# Designing a minibinder against CymR

The target is the HTH-type transcriptional regulator CymR from Microbacterium.

Target sequence: MRISARADYAVRAALFLARSPRDTPMPGESIAAAQQIPAPFLEGILAALRRAGIVESRRGANGGYRLAGDARAISVADVIRAVDGPLVYVRNERPSELEYPPGDEDLVTLWVALRASVRRVLDDTSLAELAEGDLPTAVRDLADDPDSWVSGR

Starting minibinder: GKLTKEKAQELKDLLKKIAEVKDTDAFFKKANEITGLDKDQMSDLMFAAPDAYDSQSEEDINKLKSLMEKLLGQKVLILMSGNGEDVKIEIEN

Structure prediction before any mutation:
Amino acid sequence: MRISARADYAVRAALFLARSPRDTPMPGESIAAAQQIPAPFLEGILAALRRAGIVESRRGANGGYRLAGDARAISVADVIRAVDGPLVYVRNERPSELEYPPGDEDLVTLWVALRASVRRVLDDTSLAELAEGDLPTAVRDLADDPDSWVSGR
Amino acid sequence: GKLTKEKAQELKDLLKKIAEVKDTDAFFKKANEITGLDKDQMSDLMFAAPDAYDSQSEEDINKLKSLMEKLLGQKVLILMSGNGEDVKIEIEN
Repeated sequence: MRISARADYAVRAALFLARSPRDTPMPGESIAAAQQIPAPFLEGILAALRRAGIVESRRGANGGYRLAGDARAISVADVIRAVDGPLVYVRNERPSELEYPPGDEDLVTLWVALRASVRRVLDDTSLAELAEGDLPTAVRDLADDPDSWVSGR
Repeated sequence: GKLTKEKAQELKDLLKKIAEVKDTDAFFKKANEITGLDKDQMSDLMFAAPDAYDSQSEEDINKLKSLMEKLLGQKVLILMSGNGEDVKIEIEN
């Protein structure tokens, strides 16, 4: 499992918007400059976020982008799914849809549990919490463990 | 039409400048002139390449290859460095 460049850029763009005043739509150029995202990549990302209902756009002289709703109601996982789809795949399949030979059914259970663990981090963290540095206690506790910072595992 | 070696080089040159692009309409228009791909198709292609280069995993490289062949209708060569640190992707005529 890997967080894609598209997912990383999407979360950064959404965070910029979460920190911006809701009555001030942000031009795409401002988002690209502030987040150091190449403009063509950002355009594709904003289109996907708009299709998913996470951002809305306005045309005209005072146009730009803003979150379509409350940043407290939008999870980091929502943003990632908007650009990449489901959070966890195994051989391009969803964990709950996998099939294994008799005797190996617990591999499905293992991958479903992995997906549940990913969701507890990403679905349980809102854009507002991330933007404000107010991560959920469970997420902060995972990162406070020094072993979590050891590379190569 | 199929992407020639000359147009493949033009695309690589265009993508090398992607961080400096200010006018995205002109960028996607030029990309369409080179490849025939619309904005959505080009966006998908542009994201598949960084994933393959960053991970250098066989899975991400094969995804990029499959996407390029599907969108461009051409065979694609994937070249890796001898130490596995670099991936080069070439259009084969």

All structures and outcomes here are computed predictions, not laboratory measurements.

## Mutant 1: S43L

S43L is predicted to improve binding. In the binder's third helix, serine only grazes the target's G44, whereas leucine rests against it. Glycine leaves an exposed patch of backbone, which a larger nonpolar side chain can plausibly cover. The gain comes even though the binder's D44 loses its salt bridge to the target's R6. This mutant becomes the current lead.

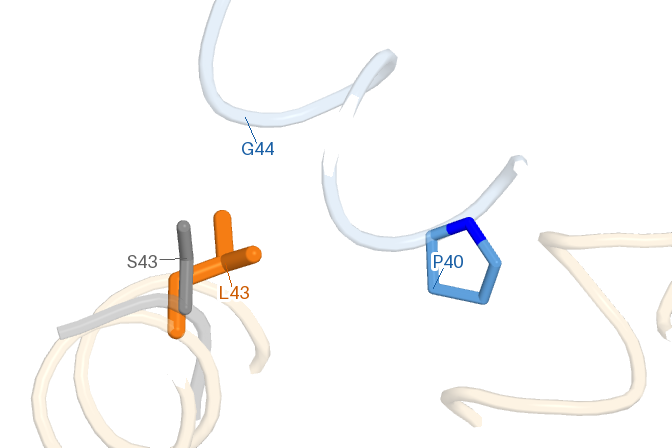
S43L near the target's P40 and G44, with the old side chain in gray, the new one in orange and target residues in blue. Each close-up shows one of several predicted models, with close polar atoms joined by dashes; only those that persist from model to model count as bonds in the text.

## Mutant 2: Q56G/S57D

With Q56G/S57D, predicted binding is essentially unchanged. Neither loop residue has a stable contact with the target beforehand, and G56 still has none. D57 lies against the target's R2 and forms a salt bridge, but the pair brings no net benefit, perhaps because an exposed charge pair gains little over contact with water. The current lead stays.

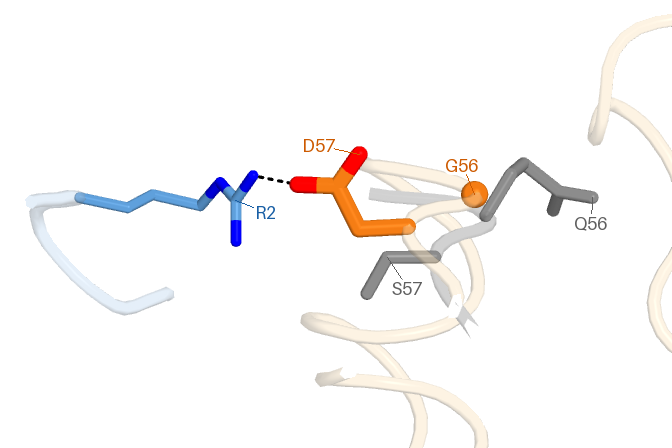
S57D and Q56G with the target's R2.

## Mutant 3: F27H/F47D

By the model, F27H/F47D is far less likely to bind. In the current lead, F27 in helix 2 touches the target's P40, while F47 in helix 3 sits against the target's R6, F41 and I45. The mutant cannot be placed reliably on the target. Putting polar side chains on these largely nonpolar surfaces is a likely cause, though the two mutations cannot be judged separately.

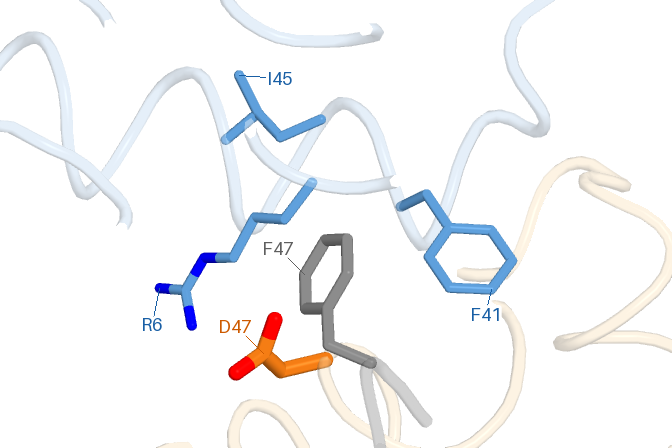
F47D overlaid on the earlier design's pose, with the target's R6, F41 and I45.

## Mutant 4: D60L

D60L is predicted to impair binding severely. In the current lead, D60 in helix 4 forms a salt bridge with the target's R2. Leucine cannot pair with that positive charge, and the model no longer finds a convincing way to dock the binder. As this is a lone mutation, the aspartate appears important, probably as an anchor for the target's N-terminal end.

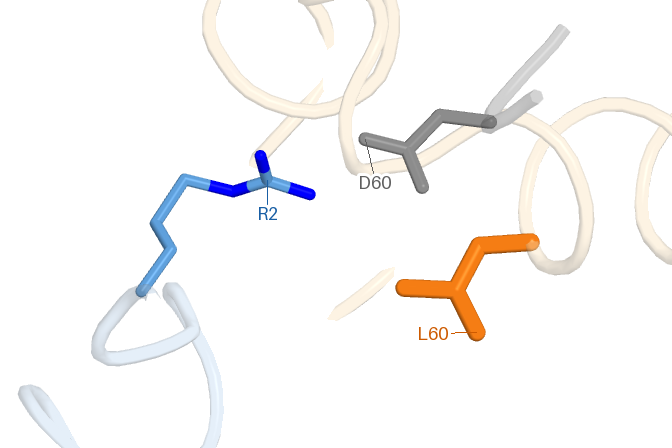
D60L superimposed on the earlier design's pose, with the target's R2.

## Mutant 5: M42F/E69K

The model rates M42F/E69K as more likely to bind. Neither position 42 in helix 3 nor position 69 in helix 4 holds a lasting contact with the target, before or after. Elsewhere, the binder's M80, on the first strand, now meets the target's F41. A shift in the binder's own packing or charge could be responsible, but the contacts do not show how. Both mutations enter the current lead.

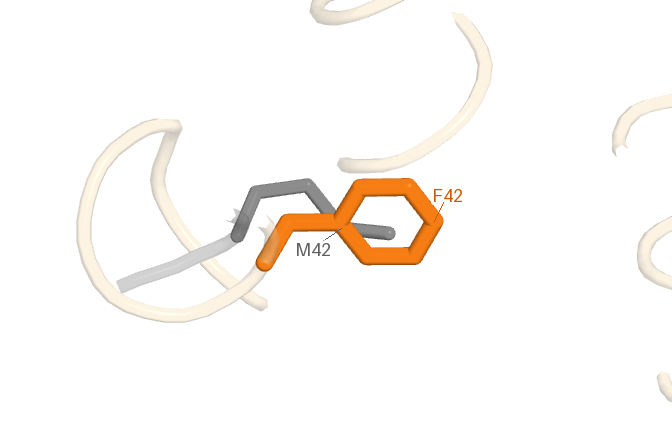
M42F, with no target residue near enough to draw.

## Mutant 6: L43T/K88F

L43T/K88F is predicted to impair binding. Threonine at binder position 43 only brushes the target's G44, much as the original serine did, while position 88 on the second strand makes no stable target contact as lysine or phenylalanine. The result fits a preference for leucine's longer nonpolar reach at 43, although K88F may contribute. Neither mutation is kept.

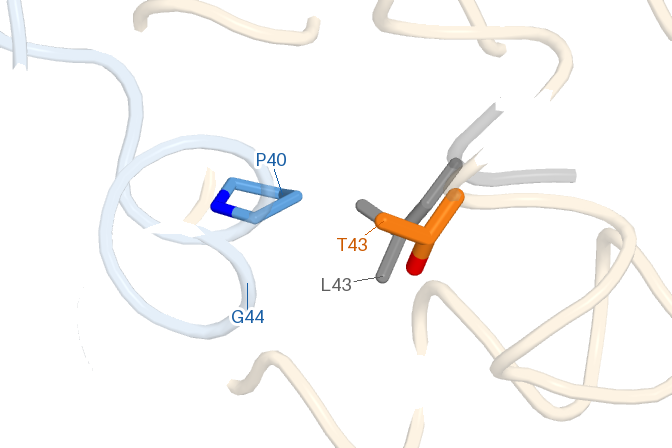
L43T near the target's P40 and G44.

## Mutant 7: K39M/F47V

Predicted binding drops sharply with K39M/F47V. In the current lead, K39 in helix 3 forms a salt bridge with the target's E43, and F47 covers the target's R6, F41 and I45. The mutant has no dependable docked arrangement. Methionine removes the charge, and valine, though hydrophobic, is much smaller than phenylalanine. Either loss could explain the result.

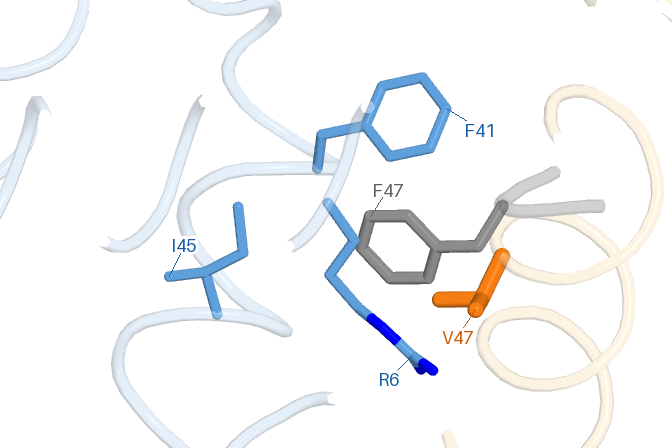
F47V with the target's R6, F41 and I45.

## Mutant 8: P50I/K75S

P50I/K75S is predicted to improve binding greatly. In helix 3, P50 touches the target's F41, and isoleucine keeps that contact while also reaching the target's A5. Loop position 75 has no stable target contact in either form.

The neighboring contacts rearrange too. The binder's L43 moves from the target's G44 to F41, the binder's F47 adds the target's Y9, and the binder's D44 regains its salt bridge with the target's R6. The binder's M46 lets go of the target's P40. Isoleucine offers more nonpolar surface and restores the backbone NH that proline lacks, so it may both fill the site and steady the helix. That makes P50I the likelier contributor, but it is not tested alone. Both mutations join the current lead.

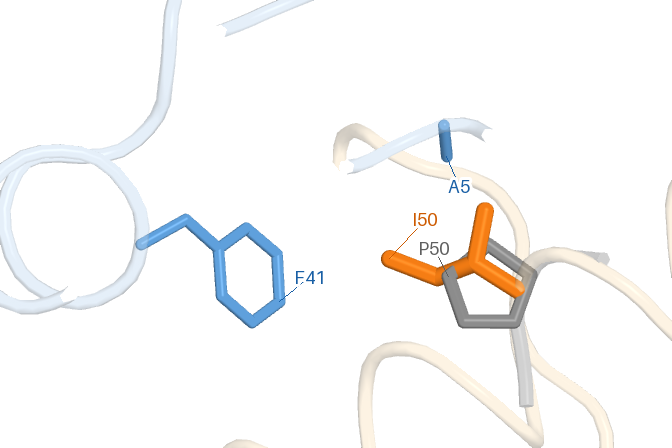
P50I with the target's A5 and F41.

## Mutant 9: A19F/D44Q

A19F/D44Q is less likely to bind, by the model. A19 in helix 1 only skims the target's P38, while phenylalanine spreads over the target's Q36, I37 and P38. Meanwhile, neutral Q44 gives up the salt bridge that D44 makes with the target's R6. The lost charge may matter, or the new ring may fit awkwardly. Either way, the added contact is not enough, and the current lead stands.

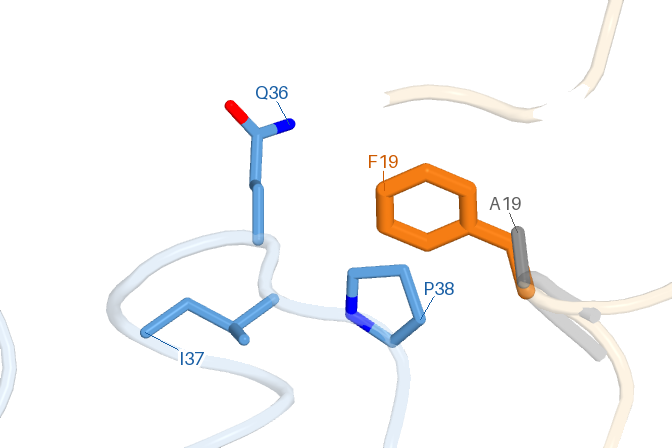
A19F with the target's Q36, I37 and P38.

## Mutant 10: D44E/M46F

D44E/M46F leaves predicted binding about where it was. In helix 3, phenylalanine at 46 touches the target's F41, just as methionine does. Glutamate at 44 keeps the negative charge but not the salt bridge to the target's R6. Unless the two effects cancel, that bridge is dispensable and position 46 accepts either large nonpolar side chain. The mutations are not carried forward.

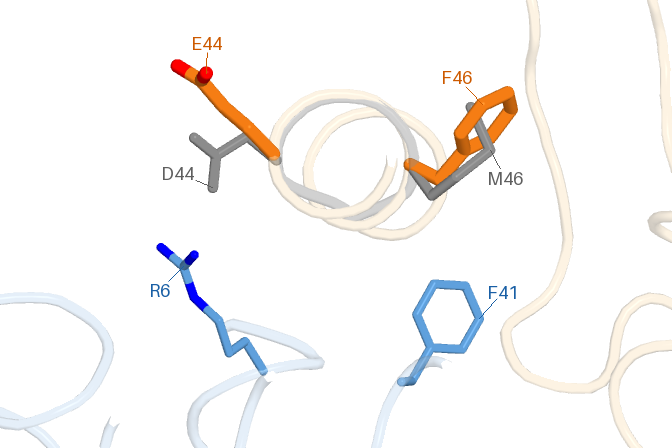
M46F and D44E with the target's R6 and F41.

## Mutant 11: I18F

The model predicts that I18F impairs binding substantially. I18 in helix 1 nestles against the target's P38, P40 and F41, but phenylalanine misses P40. Further away, the target's A5 trades the binder's I50 for F47, the binder's M80 leaves the target's F41, and the binder's G82 loses a backbone hydrogen bond to the target's Y9. The rigid ring seems to be the wrong shape for this spot, unsettling the wider interface.

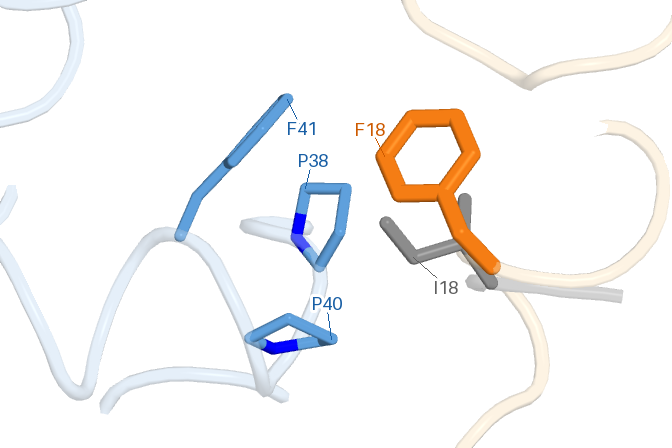
I18F with the target's P38, P40 and F41.

## Mutant 12: F27M/F47D

F27M/F47D is far less likely to bind, according to the model. The current lead's F27 contacts the target's P40, and its F47 spans the target's R6, Y9, F41 and I45. The mutant's placement is once more unreliable. Keeping position 27 nonpolar does not rescue F47D, which points toward the aspartate as a problem, although both mutants carrying it also lose F27.

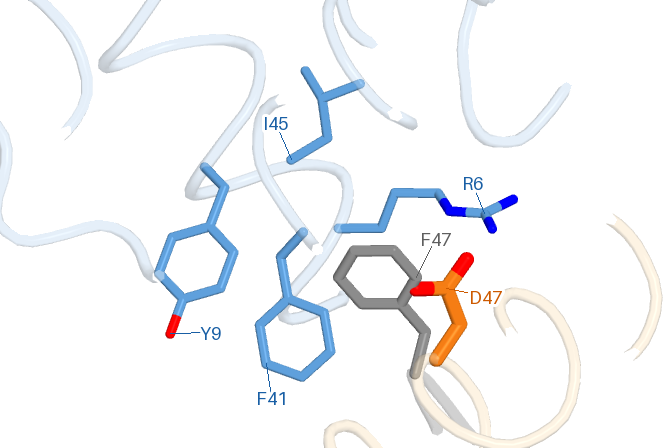
F47D overlaid on the earlier design's pose, with the target's R6, Y9, F41 and I45.

## Mutant 13: E59D/N83L

E59D/N83L is predicted to impair binding. Position 59 in helix 4 has no stable target contact either way, and leucine at loop position 83 loses asparagine's faint touch on the target's P38. The larger changes are indirect. The binder's L15 and F47 pick up the target's F41 and A5, respectively, but its I18 leaves P38, its M80 leaves F41, and its D60 no longer bridges to R2. These losses may explain the decline, though it is unclear which mutation causes them.

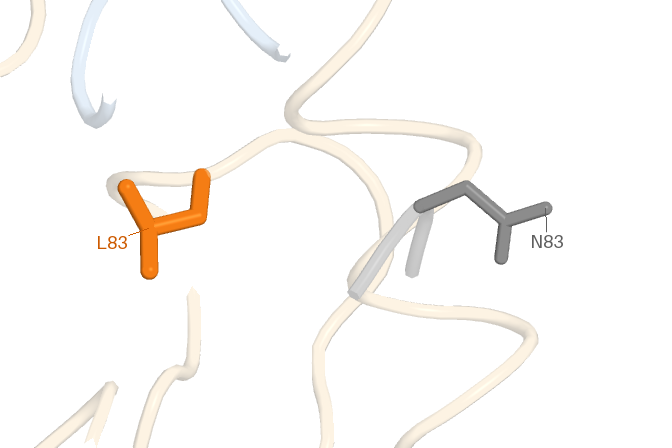
N83L, with the old binder laid onto the new pose and no target residue near enough to draw.

## Mutant 14: I18G

I18G causes a large fall in predicted binding. Where isoleucine fits against the target's P38, P40 and F41, glycine makes only glancing contact with P38, A39 and P40. Removing the side chain probably leaves a gap and may loosen helix 1. Taken with I18F, this suggests that the site needs a nonpolar side chain of the right size and shape.

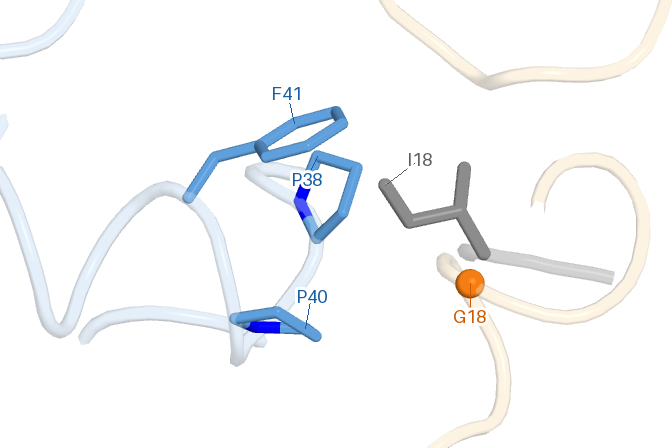
I18G with the target's P38, P40 and F41.

## Mutant 15: D44E/S57A

By the model, D44E/S57A is about as likely to bind as the current lead. E44 again fails to bridge to the target's R6. In the loop, S57 hydrogen-bonds to the target's R2, whereas alanine makes only slight contact. Losing both polar interactions at little cost suggests that neither is essential. The current lead is retained.

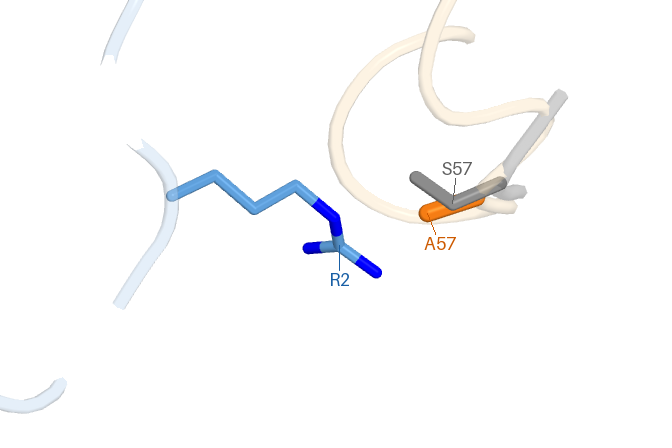
S57A with the target's R2.

## Mutant 16: S55D/D60E

S55D/D60E is predicted to impair binding heavily. In the current lead, S55 at the end of helix 3 lies against the target's R2, and D60 forms a salt bridge with it. Neither replacement holds on to the arginine, although both are acidic. The binder's F47 gains the target's A5, but the binder's M80 and G82 lose their contacts with the target's F41 and Y9. Engaging R2 seems to require precise geometry as well as charge, though the blame cannot be divided between the mutations.

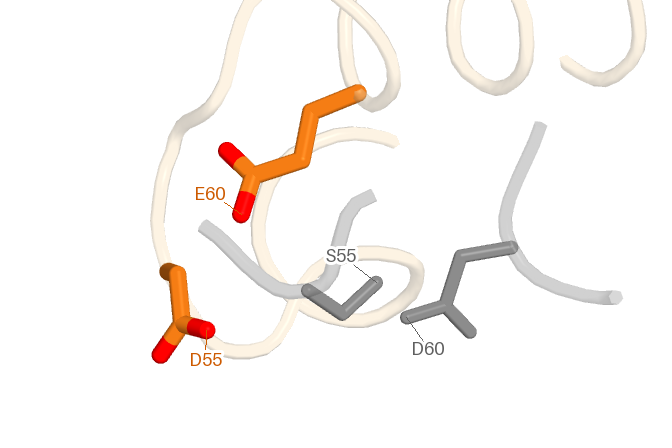
S55D and D60E, with the old binder laid onto the new pose and no target residue near enough to draw.

## What CymR wants from a binder

The best design overall is mutant 8, which carries M42F/S43L/P50I/E69K/K75S relative to the start. The model rates it far more likely to bind than the starting design and is confident in its interface.

Final sequence: GKLTKEKAQELKDLLKKIAEVKDTDAFFKKANEITGLDKDQFLDLMFAAIDAYDSQSEEDINKLKSLMKKLLGQSVLILMSGNGEDVKIEIEN

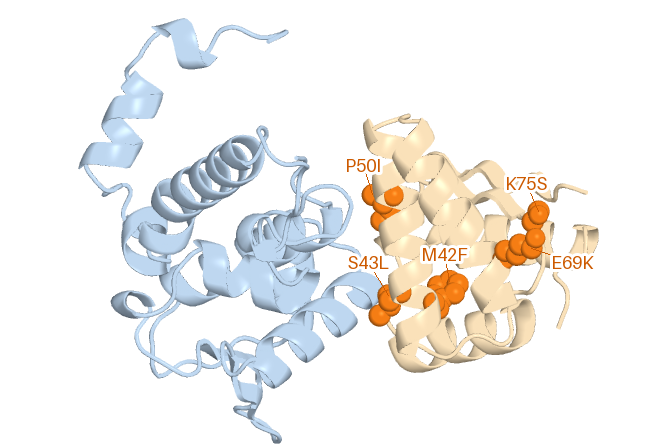
The final complex, with the target in pale blue, the binder in pale orange and side chains that differ from the start as orange spheres.

The predictions favor close nonpolar packing around the target's P40 and F41. On the binder, I18 touches both, V21, T24, F27 and F28 gather around P40, and L43, M46, F47, I50 and M80 surround F41. Position 18 prefers isoleucine to either phenylalanine or glycine, and leucine beats serine at 43. Isoleucine appears to suit position 50 better than proline, extending the patch to the target's A5. A large aromatic at 47, which also reaches the target's R6, Y9 and I45, looks worth preserving, although it is never changed alone.

Among polar contacts, the clearest preference is for aspartate at binder position 60, paired with the target's R2 and with a small S55 nearby. The final model also links the binder's K39 and T24 to the target's E43, its D51 to the backbone of A5, and its G82 backbone to Y9, but none is tested in isolation. Binder positions 44, 46 and 57 appear more forgiving.

The predictions argue against putting charge or much smaller side chains into the nonpolar patch, enlarging position 18, or disturbing the arrangement around the target's R2. An extra salt bridge or aromatic contact at the rim is not, by itself, a sign of better predicted binding.